How can one binder hold a surface that is greasy and acidic at once? That is the problem posed by one face of a DUF1456 family protein from Dyella, shown here as a sequence that may be only one domain of it. The binder is a nanobody, a single antibody domain that reaches its target through three loops, CDR1, CDR2 and CDR3.

Target sequence: MNYRQPPLNRAVNPMKMNWLWRLTCEVGYVGVDDVLSALNEAGIRVSRERALGWFKSEGEDGYFPLTIAELEQNLRALQSVRSGSLHATLSGIAGK

Starting binder: QVQLVESGGGLVQAGGSLRLSCAASGFTSSIFVTHWYRQAPGKEREWVAAITSFTGITHYADSVKGRFTISRDNAKNTVYLQMNSLKPEDTAVYYCNVESGGLFRPPEQYWGQGTQVTVSA

The predicted pose of the binder on its target:
């Protein structure tokens, strides 16, 4: 198999970050309140207004562009919640 | 008090159009997907169409492609099914179904009461 493909475009389209975030949240069944709760558990305070803005597209009222650093921050916070929930289930402690 | 209220059903002649609405209220968790299902007398409930809440991706059963359009008004928390070129075989009770909650787990499904659509020859 021949994988001669053009080099990937290294420039990330900033308008696609919020789209990818929304898609990621749909895949994981993650709502805005889940994100806020996970961030709070990680000691990170984000306004509800900013978090809602991540679920908006450019041109919509209340849009806030999601940065790559915020994406990692959010996913690490959610991963920590998911790991804690799984651990509690395996230990026989009801997950919350 | 979670509620799904369907409306817009009725009697219409073949070739006609109807627009169904599903208004959601009282949900404390995010709605991720809204579906339309239908059930004709003596038949199993059949999936018709779906729309995702955050990305607006739509899917349709082959039997309705090109005739039905699902859409969402996020401000009103309402999903619509525009049904054009209706046929007698579209006669059924149409149900709204939403997937909500879950957080990394399969979400719960919620059903509306249904709205009757009758298509006369």
């Amino acid at each position: 198999m021949n994988y001669r493909q053009p080099p990937l475009n290294r420039a990330v389209n900033p308008m696609k970050m919020n789209w990818l975030w929304r898609l990621t949240c749909e895949v994981g069944y993650v709502g805005v309140d889940d994100v806020l709760s996970a961030l709070n558990e990680a000691g990170i305070r984000v306004s509800r207004e900013r978090a809602l803005g991540w679920f908006k597209s450019e041109g919509e009222d209340g849009y806030f562009p999601l940065t790559i650093a915020e994406l990692e921050q959010n996913l690490r916070a959610l991963q920590s919640v998911r790991s804690g929930s799984l651990h509690a289930t395996l230990s026989g402690i009801a997950g919350k | 008090q979670v509620q799904l209220v369907e409306s817009g059903g009725g009697l219409v002649q073949a070739g006609g159009s109807l627009r169904l609405s599903c208004a959601a209220s009282g949900f404390t968790s995010s709605i991720f997907v809204t579906h339309w299902y239908r059930q004709a007398p003596g038949k199993e409930r059949e999936w018709v169409a779906a729309i995702t809440s955050f990305t607006g991706i739509t899917h349709y059963a082959d039997s309705v492609k090109g005739r039905f359009t699902i859409s969402r008004d996020n401000a009103k928390n309402t999903v619509y099914l525009q049904m054009n070129s209706l046929k007698p075989e579209d006669t059924a009770v149409y149900y709204c179904n939403v997937e909500s909650g879950g957080l990394f787990r399969p979400p719960e499904q919620y059903w509306g009461q249904g709205t009757q659509v009758t298509v006369s020859a």

Residues are numbered sequentially along each chain as shown, not by an antibody scheme. All structures and outcomes here are computed estimates based on predicted interfaces; nothing has been measured in the laboratory.

The target's site is built mostly from helices. W19, L23, F55 and L78 offer hydrophobic surface, while E26, D33 and D34 bring negative charge and R22 a positive one. Between them runs a loop, Y29, V30 and G31, with an aromatic ring and backbone that can hydrogen bond. A binder has to cover the greasy parts without leaving the polar ones unsatisfied. Each round below changes the best design so far, beginning with the starting binder.

## Round 1: F32V

How does F32V, in CDR1, alter the way the binder recognises the target?

Prediction: Recognition worsens, by a large margin, so the starting binder remains the best design so far.

In that binder, F32 lies against the target's Y29 and V30. With valine, the model finds no placement it can trust, so the new contacts can't be read. Valine is still hydrophobic, but it is smaller and has no aromatic ring. A likely reason for the drop is that it covers the target's loop less well.

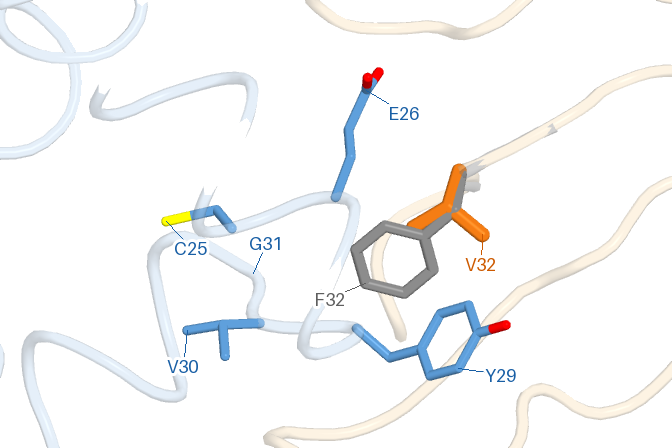
F32V, with the old side chain in gray, the new one in orange and the target's C25, E26, Y29, V30 and G31 in blue; the variant is laid onto the earlier design's pose. Throughout, dashed lines are the polar contacts of just the one model drawn; a bond that most other predictions lack is treated as absent in the text.

## Round 2: L103V

Is L103V, in CDR3, harmful or helpful to the complex with the target?

Prediction: Neither; it is roughly neutral, and the starting binder is kept.

L103 pairs backbone to backbone with the target's Y29, and its side chain rests on V30 and D34. V103 keeps the backbone pairing and the contact with D34 but loses V30. Elsewhere, the binder's T52 gains a hydrogen bond to E26. The shorter side chain probably gives up some hydrophobic contact, and the gain at T52 may make up for it.

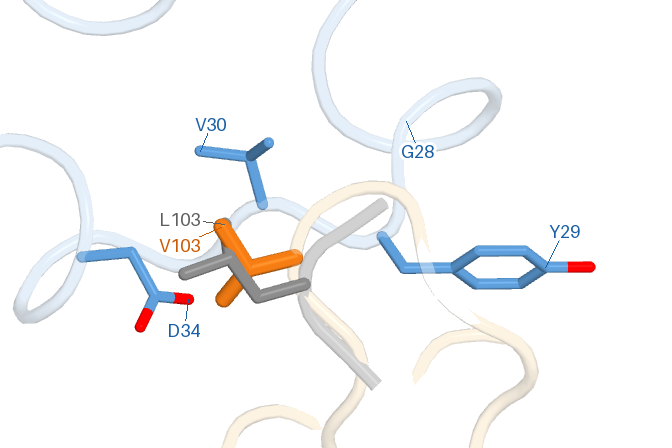
L103V beside the target's G28, Y29, V30 and D34.

## Round 3: F104T

Does F104T, next along CDR3, weaken binding?

Prediction: No, binding looks unaffected, and the starting binder still stands.

This is a surprise, given what F104 does. It pairs through its backbone with the target's G28 and lies against G28, V30, L78 and R82. T104 only grazes V81. L103 also loses its backbone pairing with Y29, and T55 its contact with W19. In return, T52 hydrogen bonds to E26, while L103 gains a backbone hydrogen bond to D34 and contact with L78. Perhaps these new contacts offset the lost aromatic surface.

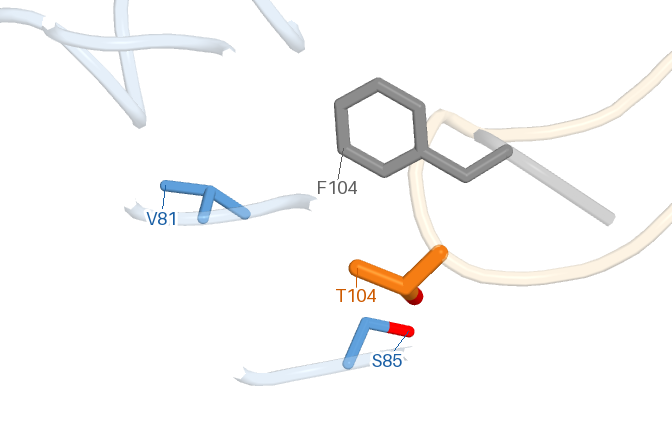
F104T near the target's V81 and S85, with the old binder laid onto the new pose.

## Round 4: T52P + T55S

How does the T52P + T55S variant, changed twice in CDR2, fare against the target compared with the best design so far?

Prediction: It fares far worse, and the starting binder is kept.

T52 only brushes the target's E26. T55 does much more: it touches W19, R22, L23 and E26, and hydrogen bonds to E26 through both backbone and side chain. The variant has no reliable modelled pose. Serine keeps threonine's hydroxyl, so losing that group can't be the explanation. Proline is rigid and may disturb the loop, but the two mutations arrive together and neither can be singled out.

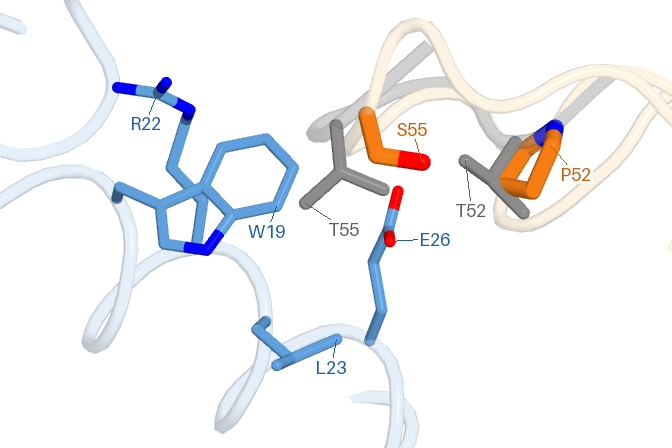
T52P and T55S near the target's W19, R22, L23 and E26, with the variant laid onto the earlier design's pose.

## Round 5: F54M + Q109E

How does F54M + Q109E, one mutation in CDR2 and one in CDR3, alter the way the binder recognises the target?

Prediction: Recognition worsens greatly, so the starting binder stays in place.

F54 sits against the target's R22, C25, E26 and F55, and its backbone hydrogen bonds to R22 and E26. Q109 has no lasting contact with the target. Methionine is also hydrophobic, so the swap is not an obvious clash of chemistry. Without a dependable pose for the variant, the contacts leave the result unexplained, and the blame can't be divided between the two mutations.

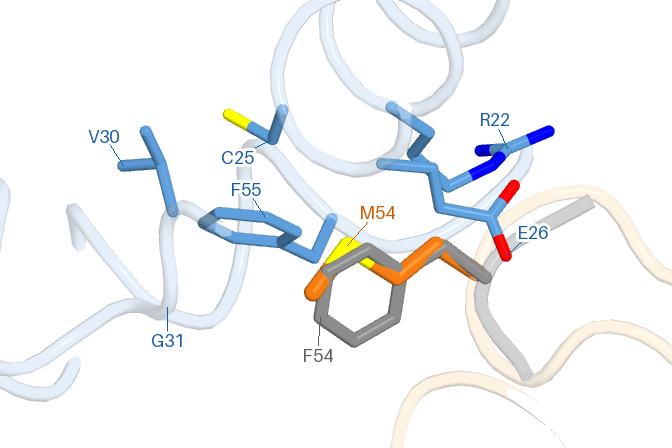
F54M beside the target's R22, C25, E26, V30, G31 and F55.

## Round 6: P107G

Is P107G, in CDR3, harmful or helpful to the complex with the target?

Prediction: Harmful, plainly though not drastically; the starting binder is retained.

P107 rests on the ring of the target's Y29. Glycine has no side chain, so it has little to offer that ring, and this may be why the design slips. The modelled position of G107 is too uncertain to show what replaces the contact.

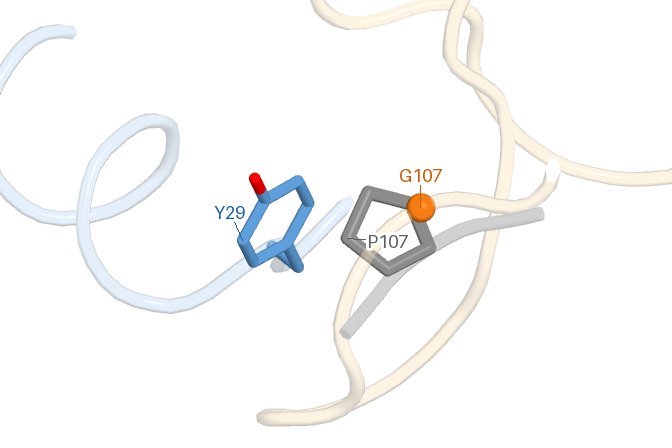
P107G beside the target's Y29.

## Round 7: T52G + P107R

Does T52G + P107R, which pairs a CDR2 mutation with one in CDR3, weaken binding?

Prediction: No, it strengthens it, and this variant becomes the best design so far.

G52 grazes the target's E26 just as T52 did. R107 still lies against Y29, where P107 had been. A long side chain can plausibly cover that ring, which glycine could not. Around them, E99 gains a hydrogen bond to Y29, L103 a backbone hydrogen bond to D34, and F104 contact with V81. F104 gives up its contacts with G28, and T55 its contact with R22. The two mutations were not separated, so the gain belongs to the pair.

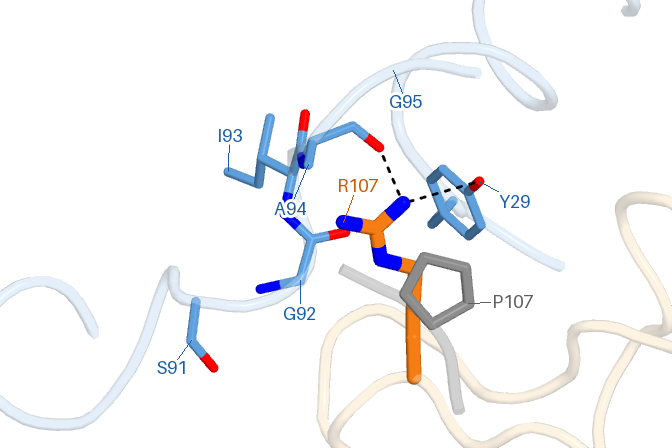
P107R near the target's Y29, S91, G92, I93, A94 and G95.

## Round 8: S30M + T55S

How does the S30M + T55S variant, altered in CDR1 and CDR2, fare against the target compared with the best design so far?

Prediction: It fares far worse, and the round 7 design is kept.

S30 skims the target's G31 and V32. T55 touches L23 and E26 and holds E26 with backbone and side-chain hydrogen bonds. No trustworthy pose emerges for the variant. Serine could still hydrogen bond, having lost only a methyl group, while methionine is much bulkier and less polar than the serine it replaces. Either mutation could be responsible, and the contacts don't decide between them.

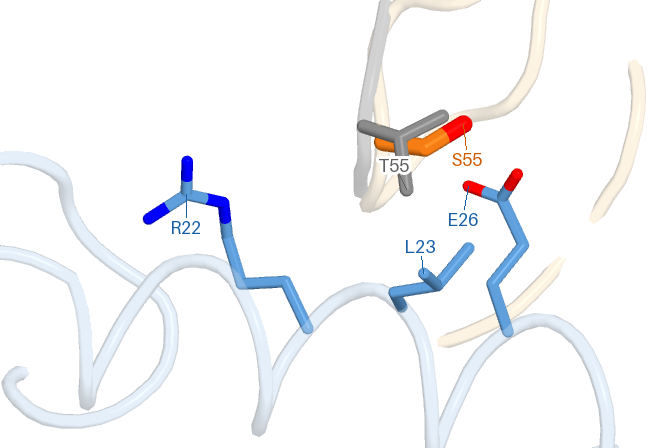
T55S near the target's R22, L23 and E26, with the variant laid onto the earlier design's pose.

## Round 9: G52N + T55P + E99N + F104Y

How does G52N + T55P + E99N + F104Y, two mutations in CDR2 and two in CDR3, alter the way the binder recognises the target?

Prediction: Recognition worsens by a large margin, and the round 7 design remains the best so far.

G52 hardly meets the target's E26, T55 hydrogen bonds to it, E99 hydrogen bonds to Y29, and F104 lies against D34, S37 and V81. None of the four replacements has a credible modelled position. One plausible contributor is T55P, since proline has no hydroxyl with which to replace threonine's side-chain hydrogen bond to E26. With four mutations at once, that remains a suspicion.

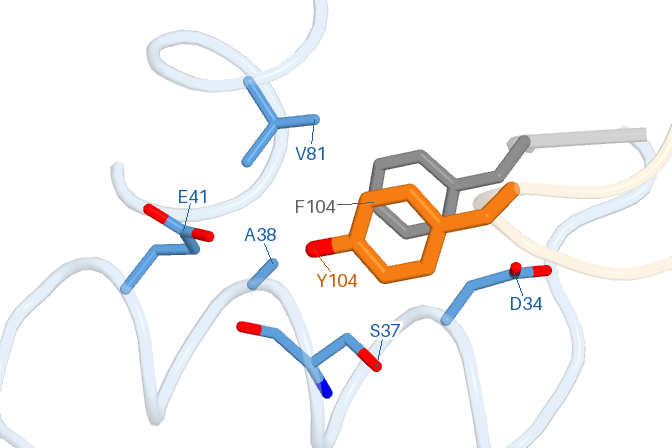
F104Y near the target's D34, S37, A38, E41 and V81, with the variant laid onto the earlier design's pose.

## Round 10: V33S + F54L

Is V33S + F54L, one mutation in CDR1 and one in CDR2, harmful or helpful to the complex with the target?

Prediction: Harmful, by a plain margin, so the round 7 design stays.

V33 just reaches the target's Y29, and S33 loses even that. L54 keeps the backbone hydrogen bonds to R22 and E26 and still touches C25, E26 and F55, but no longer R22. Nearby, F32 loses G31 while E99 gains contact with Y29. The losses are modest and hydrophobic surface shrinks at both positions, which may be why the variant slips. Neither mutation can be held responsible alone.

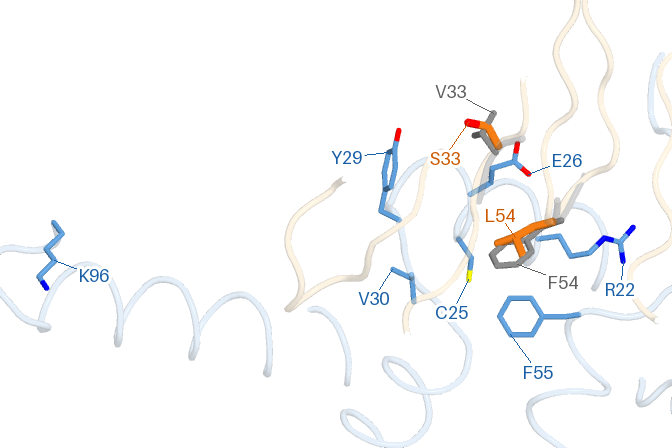
V33S and F54L near the target's R22, C25, E26, Y29, V30, F55 and K96.

## Round 11: F54L

Does F54L, now without V33S, weaken binding?

Prediction: Yes, it does, and by a large margin; the round 7 design is kept.

Here the CDR2 mutation is isolated, and it is predicted to be harmful by itself. F54 has the same contacts as before, with the target's R22, C25, E26 and F55, but this time L54 can't be placed with confidence. Leucine lacks the aromatic ring, yet it kept most of these contacts in the previous round. The contacts therefore don't explain why the single mutation ranks so low.

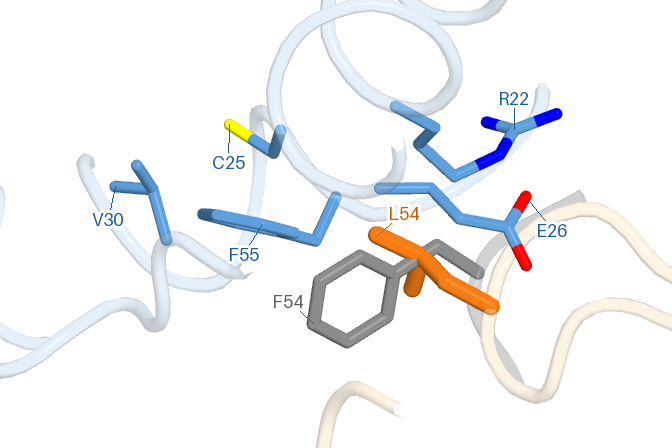
F54L beside the target's R22, C25, E26, V30 and F55.

## Round 12: L103R

How does the L103R variant, changed in CDR3, fare against the target compared with the best design so far?

Prediction: It fares better, and it takes over as the best design so far.

L103 was touching the target's D34 and hydrogen bonding to it through its backbone. R103 keeps that backbone hydrogen bond, pairs backbone to backbone with Y29, and lies against V30. Its side chain also hydrogen bonds to the backbone of G28, which leucine's could not do. The binder shifts in its modelled pose: F104 now meets L78 and R105 meets D33, while E99 loses its hydrogen bond to Y29. A positive, polar side chain probably suits this acidic neighbourhood better than a greasy one.

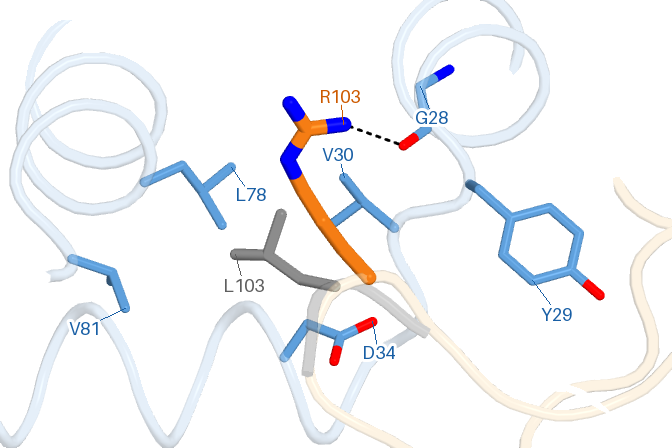
L103R near the target's G28, Y29, V30, D34, L78 and V81.

## Round 13: E99R + S100A

How does E99R + S100A, two neighbouring mutations in CDR3, alter the way the binder recognises the target?

Prediction: Recognition worsens, plainly, so the round 12 design is retained.

Both original residues make only slight contact with the target's Y29. R99 settles against that ring, but A100 has no lasting contact. The pose shifts again, and two contacts are lost: the R103 side chain's hydrogen bond to the backbone of G28, and R105's contact with D33. The local gain at R99 may cost more than it brings, though the two mutations remain entangled.

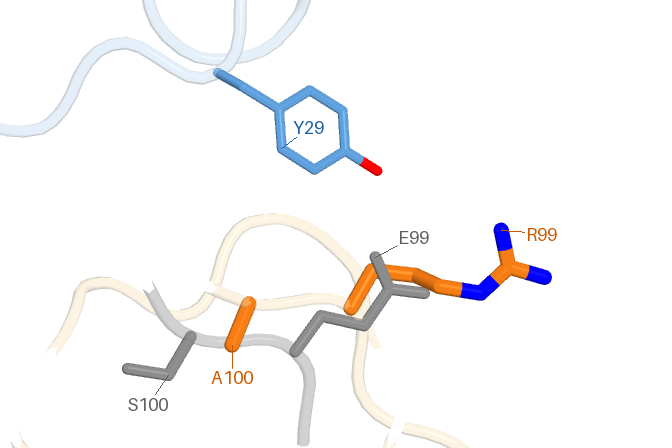
E99R and S100A beside the target's Y29.

## Round 14: S100A

Is S100A, now without E99R, harmful or helpful to the complex with the target?

Prediction: Harmful, again by a plain margin, and the round 12 design is kept.

So S100A is predicted to cost something without any help from E99R. A100 loses the light touch on the target's Y29. E99 gains a hydrogen bond to Y29, but F104 loses its backbone hydrogen bond to D34, and R105 its contact with D33. The loss of two contacts with acidic residues may outweigh the one gain.

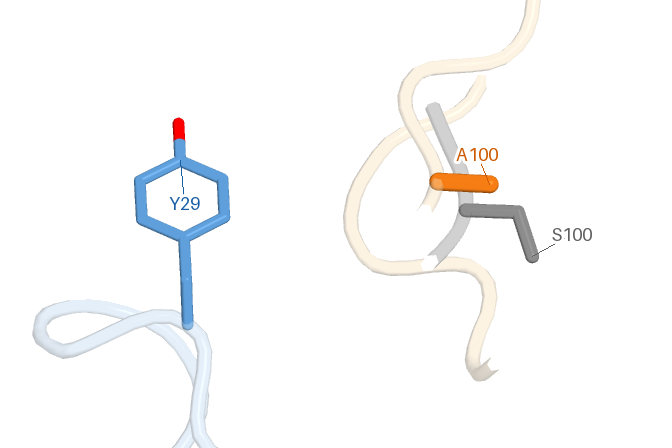
S100A beside the target's Y29.

## Round 15: F54M + E99R + S100A + Q109E

Does F54M + E99R + S100A + Q109E, one mutation in CDR2 and three in CDR3, weaken binding?

Prediction: No, it strengthens it, and this variant becomes the best design so far.

M54 keeps its backbone hydrogen bonds to the target's R22 and E26 and its contacts with C25, E26 and F55, losing only R22's side of the packing. A100 now hydrogen bonds to Y29 through its backbone. R99 barely meets Y29, E109 has no steady contact, and R105 lets go of D33. On this same background, E99R + S100A alone was predicted to be harmful, so adding F54M + Q109E reverses the result. Yet that pair looked very damaging in the starting binder. Its value seems to depend on the surrounding sequence, and the contacts don't show how.

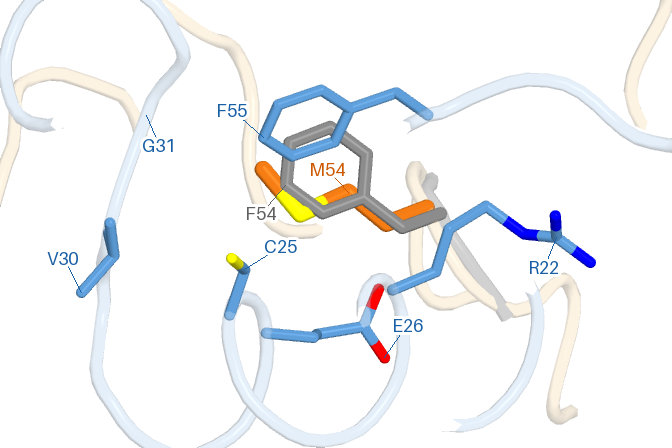
F54M beside the target's R22, C25, E26, V30, G31 and F55.

## Round 16: S30A + G52K + S53N + E108Y

How does the S30A + G52K + S53N + E108Y variant, with mutations in all three loops, fare against the target compared with the best design so far?

Prediction: It fares far worse, and the round 15 design is kept.

S30's side chain hydrogen bonds to the backbone of the target's V32. Alanine has no hydroxyl, and A30 merely grazes G31, which may be part of the trouble. K52 does lie against the oppositely charged E26, and N53 keeps the backbone hydrogen bond to E26 that S53 made. Y108 loses E108's faint touch on Y29. F104 and P106 gain loop contacts, but F32 loses G31, and both T55 and I57 lose W19. The four mutations can't be weighed separately.

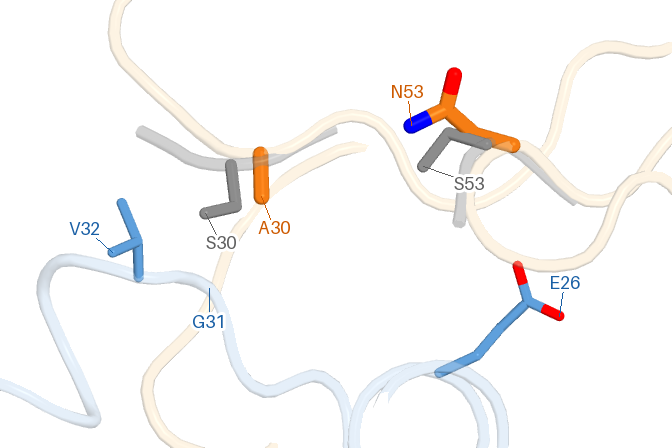
S30A and S53N near the target's E26, G31 and V32.

## Round 17: F32L

How does F32L, in CDR1, alter the way the binder recognises the target?

Prediction: Recognition worsens greatly, and the round 15 design stays.

F32 covers the target's Y29, V30 and G31, whereas L32 touches only Y29. The backbone hydrogen bonds from S53 to E26 and from A100 to Y29 disappear too. T55 gains R22, and R105 gains contacts with D33, but these evidently don't compensate. Leucine, like valine in round 1, is hydrophobic without being aromatic, so the ring itself is probably what this position needs.

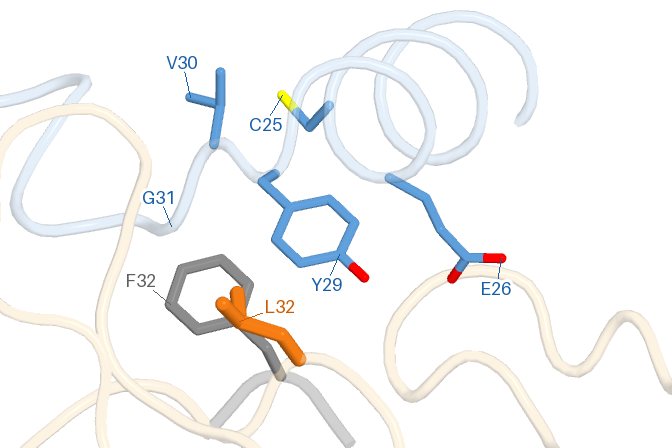
F32L near the target's C25, E26, Y29, V30 and G31.

## Round 18: T28N

Is T28N, at the edge of the interface in CDR1, harmful or helpful to the complex with the target?

Prediction: Harmful, by a large margin, so the round 15 design is retained.

T28 scarcely reaches the target's D33, and N28 has no modelled position worth trusting. Both side chains are polar and uncharged. Nothing in the contacts accounts for so large a drop.

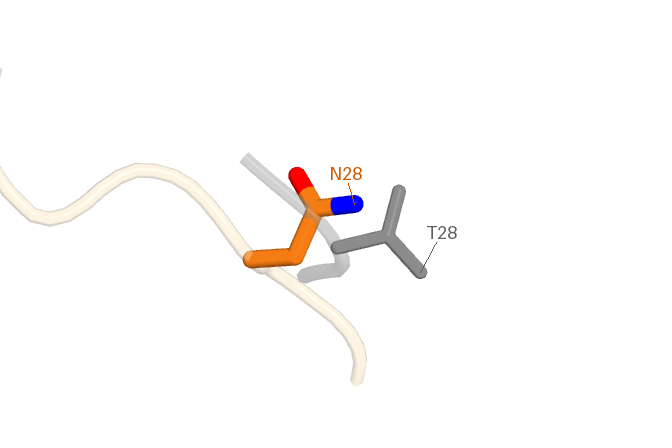
T28N, with the variant laid onto the earlier design's pose and no target residue close enough to be drawn.

## Round 19: T28N + T58I

Does T28N + T58I, which adds a CDR2 mutation to the previous one, weaken binding?

Prediction: Yes, it does, by a large margin, and the round 15 design is kept.

T58 has no steady contact with the target, and neither new residue can be placed reliably. T28N was already predicted to be very harmful alone, and T58I does not rescue it. What T58I does by itself remains unknown.

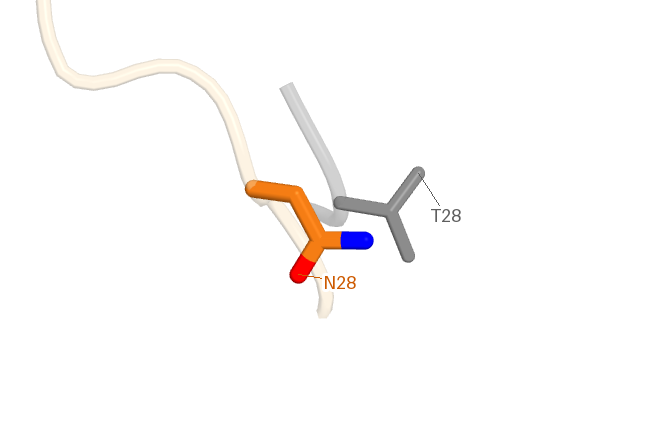
T28N in the double variant with T58I, laid onto the earlier design's pose, with no target residue close enough to be drawn.

## The best design overall

The round 15 design finishes as the best, predicted to be far better than the starting binder. It carries T52G, F54M, E99R, S100A, L103R, P107R and Q109E, and its modelled interface is held with moderate confidence.

Final binder: QVQLVESGGGLVQAGGSLRLSCAASGFTSSIFVTHWYRQAPGKEREWVAAIGSMTGITHYADSVKGRFTISRDNAKNTVYLQMNSLKPEDTAVYYCNVRAGGRFRPREEYWGQGTQVTVSA

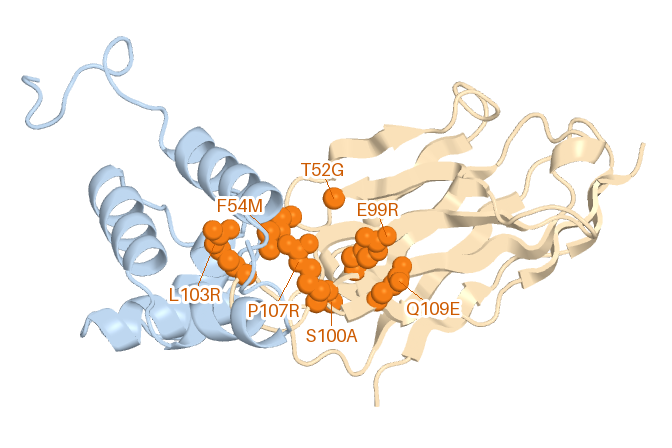
The whole final complex, with the target in pale blue, the binder in pale orange and the side chains that differ from the start as orange spheres.

## What this target wants from a binder

The predictions favor an aromatic side chain at F32, lying over the target's Y29, V30 and G31; valine and leucine both did far worse there. They also favor keeping T55, which holds E26 with backbone and side chain and touches W19 and L23. Every variant that changed T55 fell far behind, though always with other mutations alongside.

Position 54 wants a hydrophobic residue over C25, E26 and F55, but which one depends on context. Leucine was harmful alone, while methionine appeared in both a poor variant and the best one.

In CDR3, arginine at 103 is the clearest single gain, reaching the backbone of G28 beside acidic D34. At 107, a side chain that covers Y29 looks useful: arginine is in the best design, though it arrived with T52G, and glycine did worse. F104 tolerated threonine in the starting binder, so its aromatic ring seems less critical there.

What to avoid is less certain. S30's hydroxyl appears worth keeping for its hydrogen bond to V32, although both of its replacements came in combinations. T28 is best left alone, for reasons the contacts don't reveal. S100A hurt by itself but sits in the best design, a reminder to judge a mutation in the sequence that will carry it.